# Interface replacements in a minibinder against a PaaI family thioesterase

Target, a PaaI family thioesterase from Nonomuraea: MDPDQGTIEVAFEASDRFTNPVGVIQGGFLAAMLDDTLGPALVATLPAGQFAPTLDLHVQFLRPARPGRLVGRGRVVRRGRQVCFMSGELLGPDGEPVAVATATAHIQSIGP

Starting minibinder, 81 residues: SRRELADKLLDEFEEYIEEEYGEVVLSSVAPIPLSSDPDDDNYLVLIRQFFLDKEGFLRIASLSIRVENGKPVEIFFFEII

Modelled complex:
């Protein structure tokens, strides 16, 4: 983990409560995990008094994901003055990528 | 290790949420290093838990914990939305 590069690893424990009829996790839930991965990756790079709400999130679902322990890996791709670009992946319980994402966020200051 | 403490804190918070609020359906935990030193025992733990409350609504509990010298010393953020 390298906080200067905005790289983060997030562990998830997902129950079977929101699986589809064939027993795989619904895609919206995977997107939420990726959003919850990329946000902390960005926050780790921001100075105190700043935060960056997400402007967009684009997810590609690669493989079915089963309930259990999943791992999100995220990093800041580029940090501009007002906009940050992030990317990440979500790994299923077997360690294989189940989804990837890119996102942008708007850097804001907590005033005053 | 940071991972072991983070997982323990996640389990403890999940027990609290399930006792006080409702069934946890998704948990996330991330230890956030404050330096590049892998042996640094000062770091943050960020926890979020998605749960179904007693009325059946999906809620999110967020918790931020400061760890100093390998020990959790402060909850500096806690919110349920």
């Amino acid at each position: 983990m390298d906080p200067d590069q905005g790289t983060i690893e997030v562990a998830f424990e997902a129950s079977d409560r929101f699986t589809n009829p064939v027993g795989v996790i619904q895609g919206g839930f995977l997107a939420a995990m990726l959003d919850d991965t990329l946000g902390p990756a960005l926050v780790a790079t921001l100075p105190a008094g700043q935060f960056a709400p997400t402007l967009d999130l684009h997810v590609q679902f690669l493989r079915p994901a089963r309930p259990g322990r999943l791992v999100g890996r995220g990093r800041v791709v580029r940090r501009g003055r007002q906009v940050c670009f992030m990317s990440g992946e979500l790994l299923g319980p077997d360690g294989e990528p189940v989804a990837v994402a890119t996102a942008t966020a708007h850097i804001q200051s907590i005033g005053p | 290790s940071r991972r072991e403490l983070a997982d323990k804190l996640l389990d403890e918070f999940e027990e609290y949420i399930e006792e006080e609020y409702g069934e946890v359906v998704l948990s996330s935990v991330a230890p956030i290093p404050l330096s590049s030193d892998p042996d640094d025992d000062n770091y943050l733990v960020l926890i979020r838990q998605f749960f179904l409350d007693k009325e059946g609504f999906l809620r999110i509990a967020s918790l931020s914990i400061r760890v100093e010298n390998g020990k959790p010393v402060e909850i500096f953020f806690f919110e349920i939305i």

Strand 1 of the binder pairs with the target backbone at Ala11, Glu13 and Ser15. Nearby, the target offers a hydrophobic patch (Phe12, Ala14, Met33) and the charged residues Glu9, Arg17, Asp36 and Arg69. Nothing here is measured; all structures and binding effects are computed predictions.

## Strand 1 and the surrounding salt bridges

The S35Q/L52Q design is predicted to bind less strongly than the starting binder. Originally, loop residue Ser35 grazes target Pro3, and Leu52 on strand 2 rests against target Arg17. Glutamine may weaken that packing, but the design cannot be placed reliably on the target.

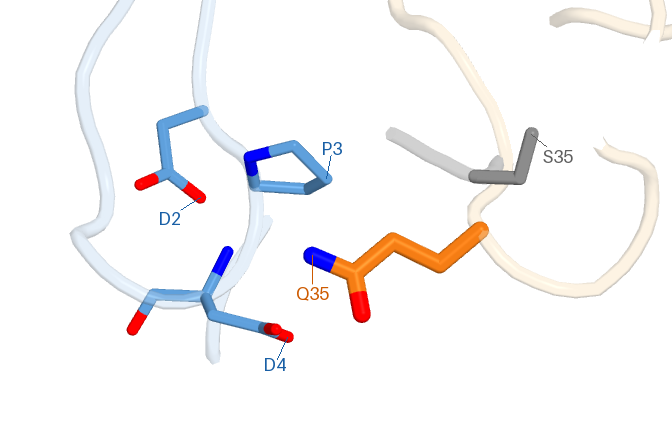
S35Q overlaid on the earlier pose near target Asp2, Pro3 and Asp4, with the old side chain gray, the new one orange and target residues blue. The close-ups each come from a single predicted structure, whose polar contacts are dashed; only those that persist from model to model count as bonds in the text.

E23Y/R48W is computed to bind less tightly than the start, still the best design so far. Binder Glu23 and Arg48 form salt bridges with target Arg17 and Asp36, respectively. Neutral aromatics cannot keep these charge pairs, which may explain why no dependable pose emerges.

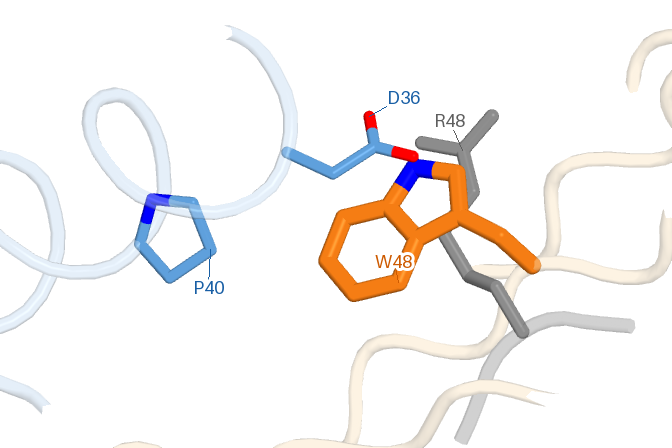
R48W beside target Asp36 and Pro40.

Modelled binding is impaired for R3N/L26E/P33K. In the start, Arg3 pairs with target Glu9, Leu26 covers the hydrophobic patch, and Pro33 meets target Met1. The new contacts are uncertain, but a lost salt bridge and a carboxylate facing nonpolar surface are both plausible costs.

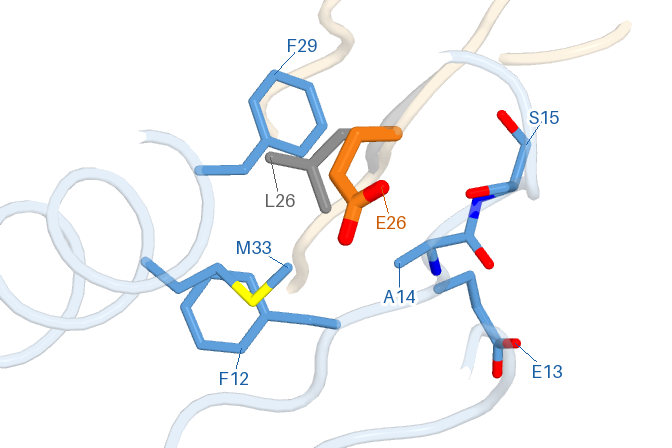
L26E overlaid on the earlier pose near target Phe12, Ala14 and Met33.

Introducing L26M/P33D/L52I is expected to weaken binding. Binder positions 26 and 52 stay hydrophobic but change shape, while aspartate removes proline's constraint on the loop. With the placement unresolved, no single replacement can be blamed.

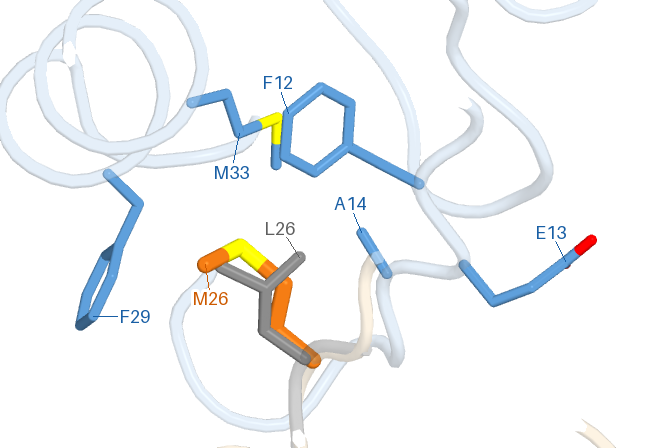
L26M near target Phe12, Ala14 and Met33.

The E23R/V25E design is predicted to bind less strongly. Binder Val25 normally hydrogen-bonds through its backbone to target Ser15 and lies against target Arg17 and Phe18. The new geometry is uncertain, but glutamate would bring charge to this packing site, and Arg23 would face a like charge in target Arg17.

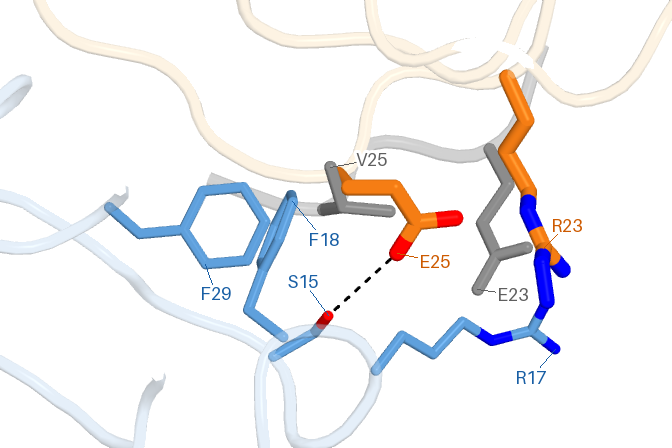
E23R/V25E near target Ser15, Arg17 and Phe18.

L10K/E23R is computed to bind less tightly than the best design so far. Leu10 on helix 1 only brushes target Glu13, whereas the charge reversal again removes the bridge to target Arg17. That shared loss is a reasonable suspect, though it is never tested alone and no reliable pose results.

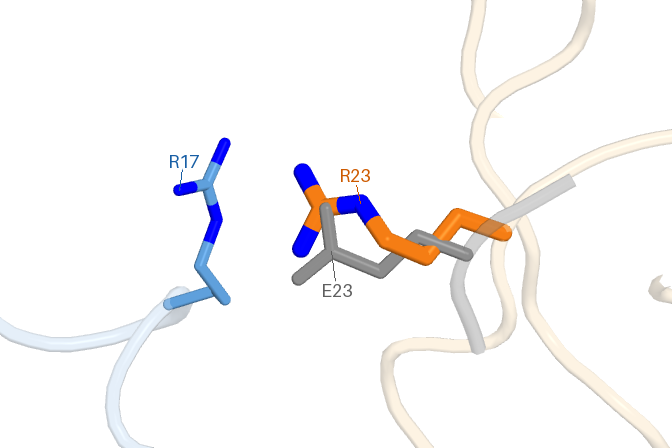
E23R beside target Arg17.

Predicted binding drops with D7S/L26F. Serine cannot reproduce the salt bridge from binder Asp7 to target Arg69, and a rigid phenyl ring may fit the hydrophobic patch less well than leucine. The modelled complex is too uncertain to separate these explanations.

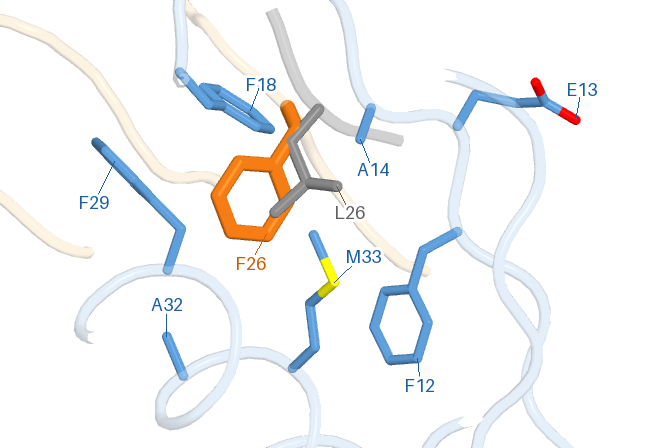
L26F among target Phe12, Ala14, Phe29 and Met33.

## Helix 1 and the face of the sheet

Applied to the starting binder, D7E/L46F is expected to impair binding. Glutamate keeps the charge facing target Arg69 but lengthens the side chain, while phenylalanine enlarges a strand 2 residue with no stable target contact. No trustworthy pose is available to explain the loss.

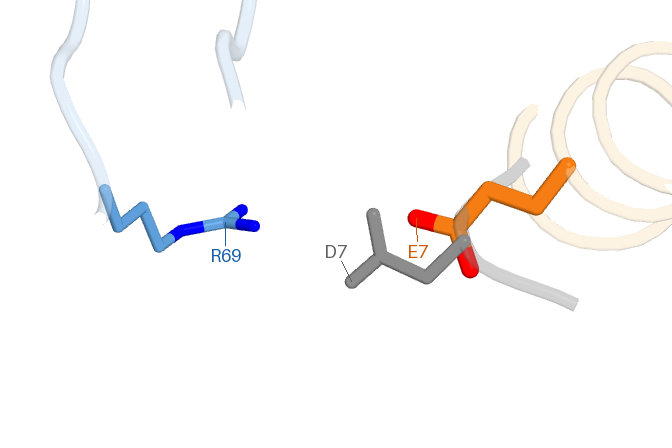
D7E beside target Arg69.

The E14R/F50Y design is predicted to bind far more strongly, and both replacements are carried forward. Neither original residue contacts the target consistently. Now Arg14 on helix 1 lightly touches target Glu13, and Tyr50 on strand 2 hydrogen-bonds to target Asp36. An added hydroxyl and a switch to positive charge both suit these acidic partners, so either may contribute.

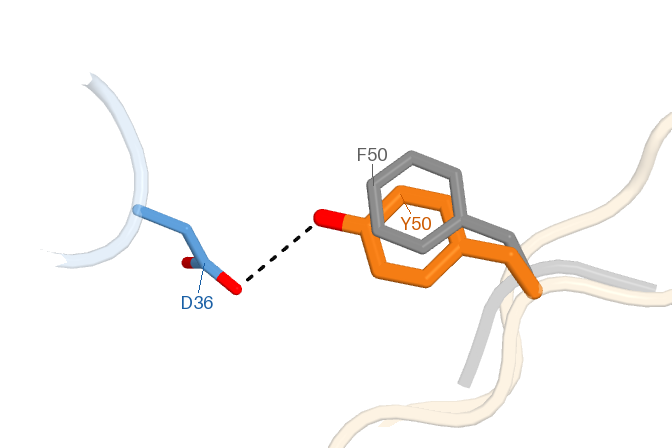
F50Y beside target Asp36.

L26M/S27Y/S36K is predicted to bind far less tightly than the best design so far, now E14R/F50Y. Besides altering Leu26, it enlarges binder Ser27, whose backbone pairs with target Glu13, and adds charge to a loop skimming target Asp2, Pro3 and Asp4. Disturbed strand packing is possible, but the binder's position is unresolved.

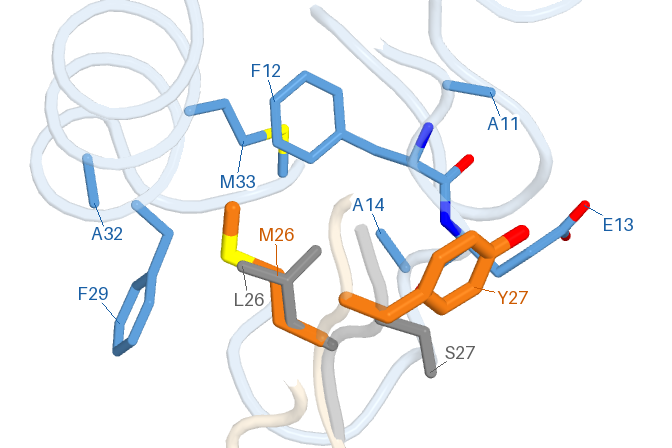
L26M/S27Y overlaid on the earlier pose near target Phe12, Glu13 and Met33.

Computed binding is greatly impaired for R3A/V25T. Ala3 loses the salt bridge to target Glu9, although it also removes a like charge near target Arg69. Thr25 keeps valine's backbone bonds and packing partners. The cost may come from the missing bridge, from a polar hydroxyl beside target Phe18, or from both.

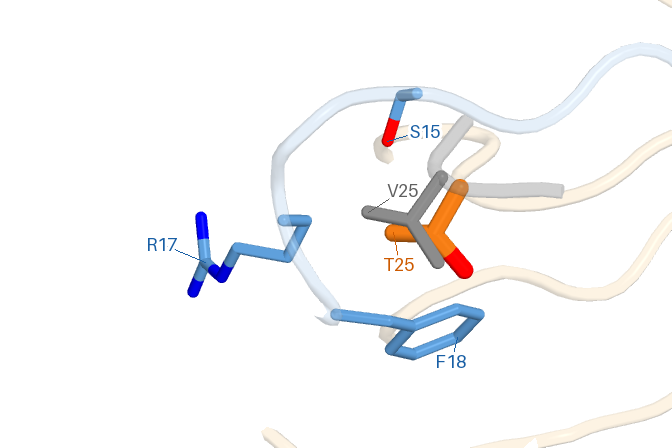
V25T near target Ser15, Arg17 and Phe18.

Introducing L26Y/V29M/Y50I is expected to weaken binding sharply. Isoleucine cannot make Tyr50's hydrogen bond to target Asp36, and Tyr26 brings bulk and polarity to the hydrophobic patch. Methionine replaces a strand-favoring valine paired with target Ala11. Any of these could matter, and no credible pose distinguishes them.

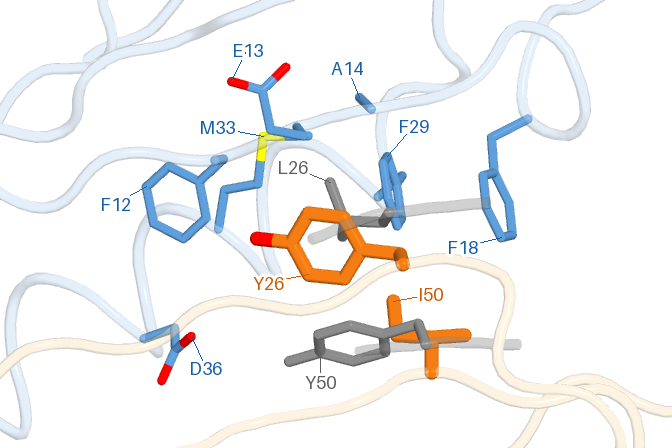
L26Y/Y50I near target Phe12, Met33 and Asp36.

The L10M/I47L/I81N design is predicted to bind more strongly and becomes the best design so far. Met10 brushes target Ala11 and Arg69 as well as Glu13, and the unchanged binder Ile32 gains packing against target Pro40. Positions 47 and 81, on strands 2 and 4, have no persistent target contact before or after. A subtle improvement in fit is plausible, but the contacts do not identify the replacement responsible.

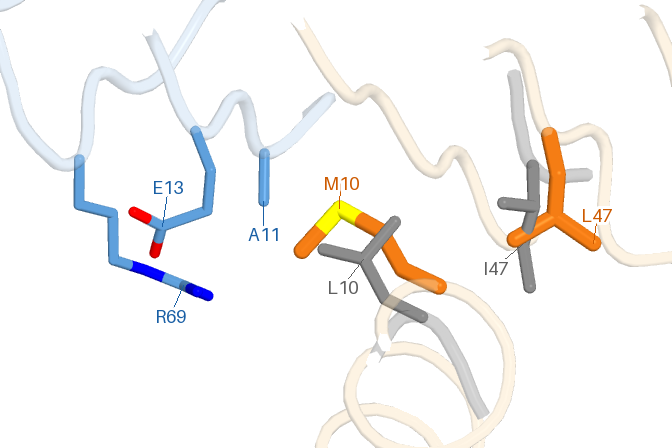
L10M/I47L with target Ala11, Glu13 and Arg69.

## The flanks of strand 1

A30L/S36E is modelled to bind less tightly than the best design so far. Leu30 keeps alanine's contacts with target Val10 and Pro40 and adds Ile8, but binder Ile32 loses target Pro40 and Ala44. Glu36 also gives up serine's contact with target Gln5. The larger leucine may displace neighboring packing, and glutamate may be unwelcome near the target's acidic N-terminal segment.

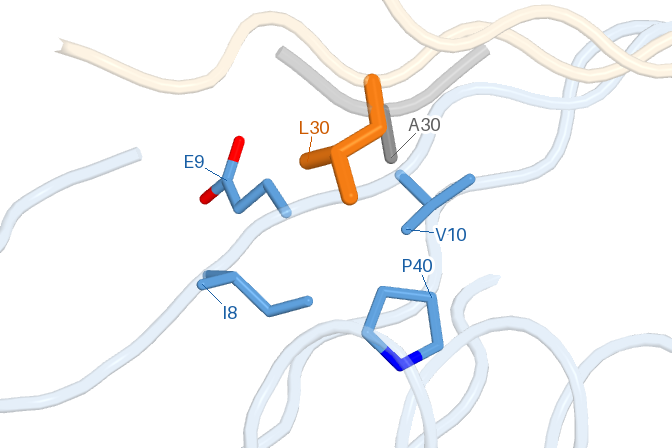
A30L near target Ile8, Val10 and Pro40.

Predicted binding falls steeply with L26Y/A30L. Both replacements enlarge side chains already in contact, Leu26 with the hydrophobic patch and Ala30 with target Val10 and Pro40. Crowding could obstruct strand pairing, though the design has no well-defined placement to confirm this.

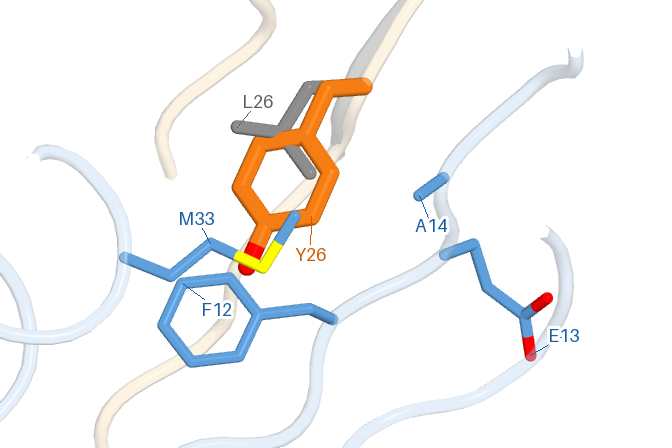
L26Y overlaid on the earlier pose near target Phe12, Ala14 and Met33.

Added to the best design so far, V24Y/I32W is expected to impair binding greatly. Where Val24 only grazes target Ser15, Tyr24 packs against it and makes a backbone hydrogen bond. Trp32 retains target Pro40 and Ala44 and adds Val43, while binder Ala30 loses target Pro40. These mostly added contacts do not explain so large a decline, though the bulky rings may strain the fit.

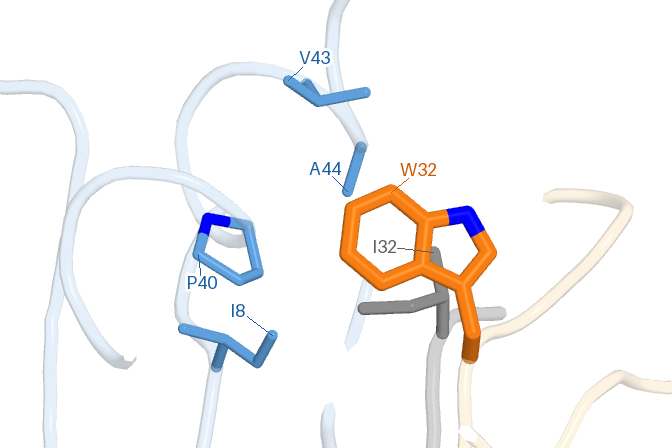
I32W near target Pro40, Val43 and Ala44.

## The interface as a whole

The best design overall carries L10M/E14R/I47L/F50Y/I81N and is predicted to bind far more strongly than the start.

Final sequence: SRRELADKLMDEFREYIEEEYGEVVLSSVAPIPLSSDPDDDNYLVLLRQYFLDKEGFLRIASLSIRVENGKPVEIFFFEIN

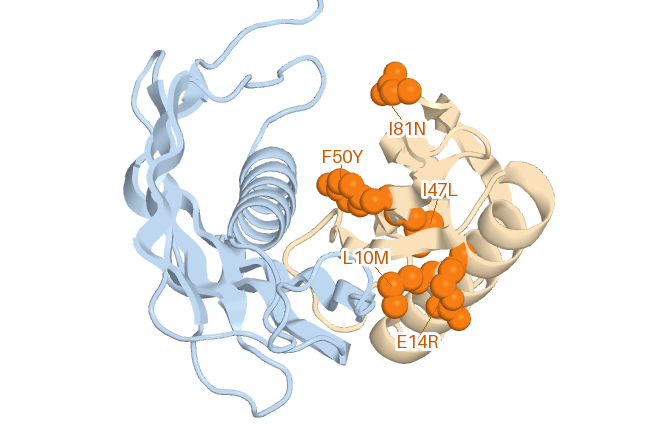
The final complex, with the target pale blue, the binder pale orange and side chains that differ from the start as orange spheres.

The predictions favor a binder strand whose backbone at Val25, Ser27 and Val29 pairs with target Ser15, Glu13 and Ala11. Its packing side chains are best kept aliphatic and modest in size: Leu26 on the hydrophobic patch, Ala30 on target Val10 and Pro40, and Ile32 on target Pro40 and Ala44. Binder Val25, Leu52 and Leu58 supply nonpolar cover for target Phe18.

Around this core, the favored designs keep complementary charges, with binder Arg3, Asp7, Glu23 and Arg48 facing target Glu9, Arg69, Arg17 and Asp36, respectively. Binder Arg14 and Tyr50 together bring the largest predicted gain, although the tyrosine's hydrogen bond is not among the final model's contacts. The replacements to avoid appear to be those that remove salt bridges, put charge on the hydrophobic surface or add bulk along strand 1. Every design that replaces Leu26 fares worse, but since replacements always come in groups, each single-position preference remains an inference.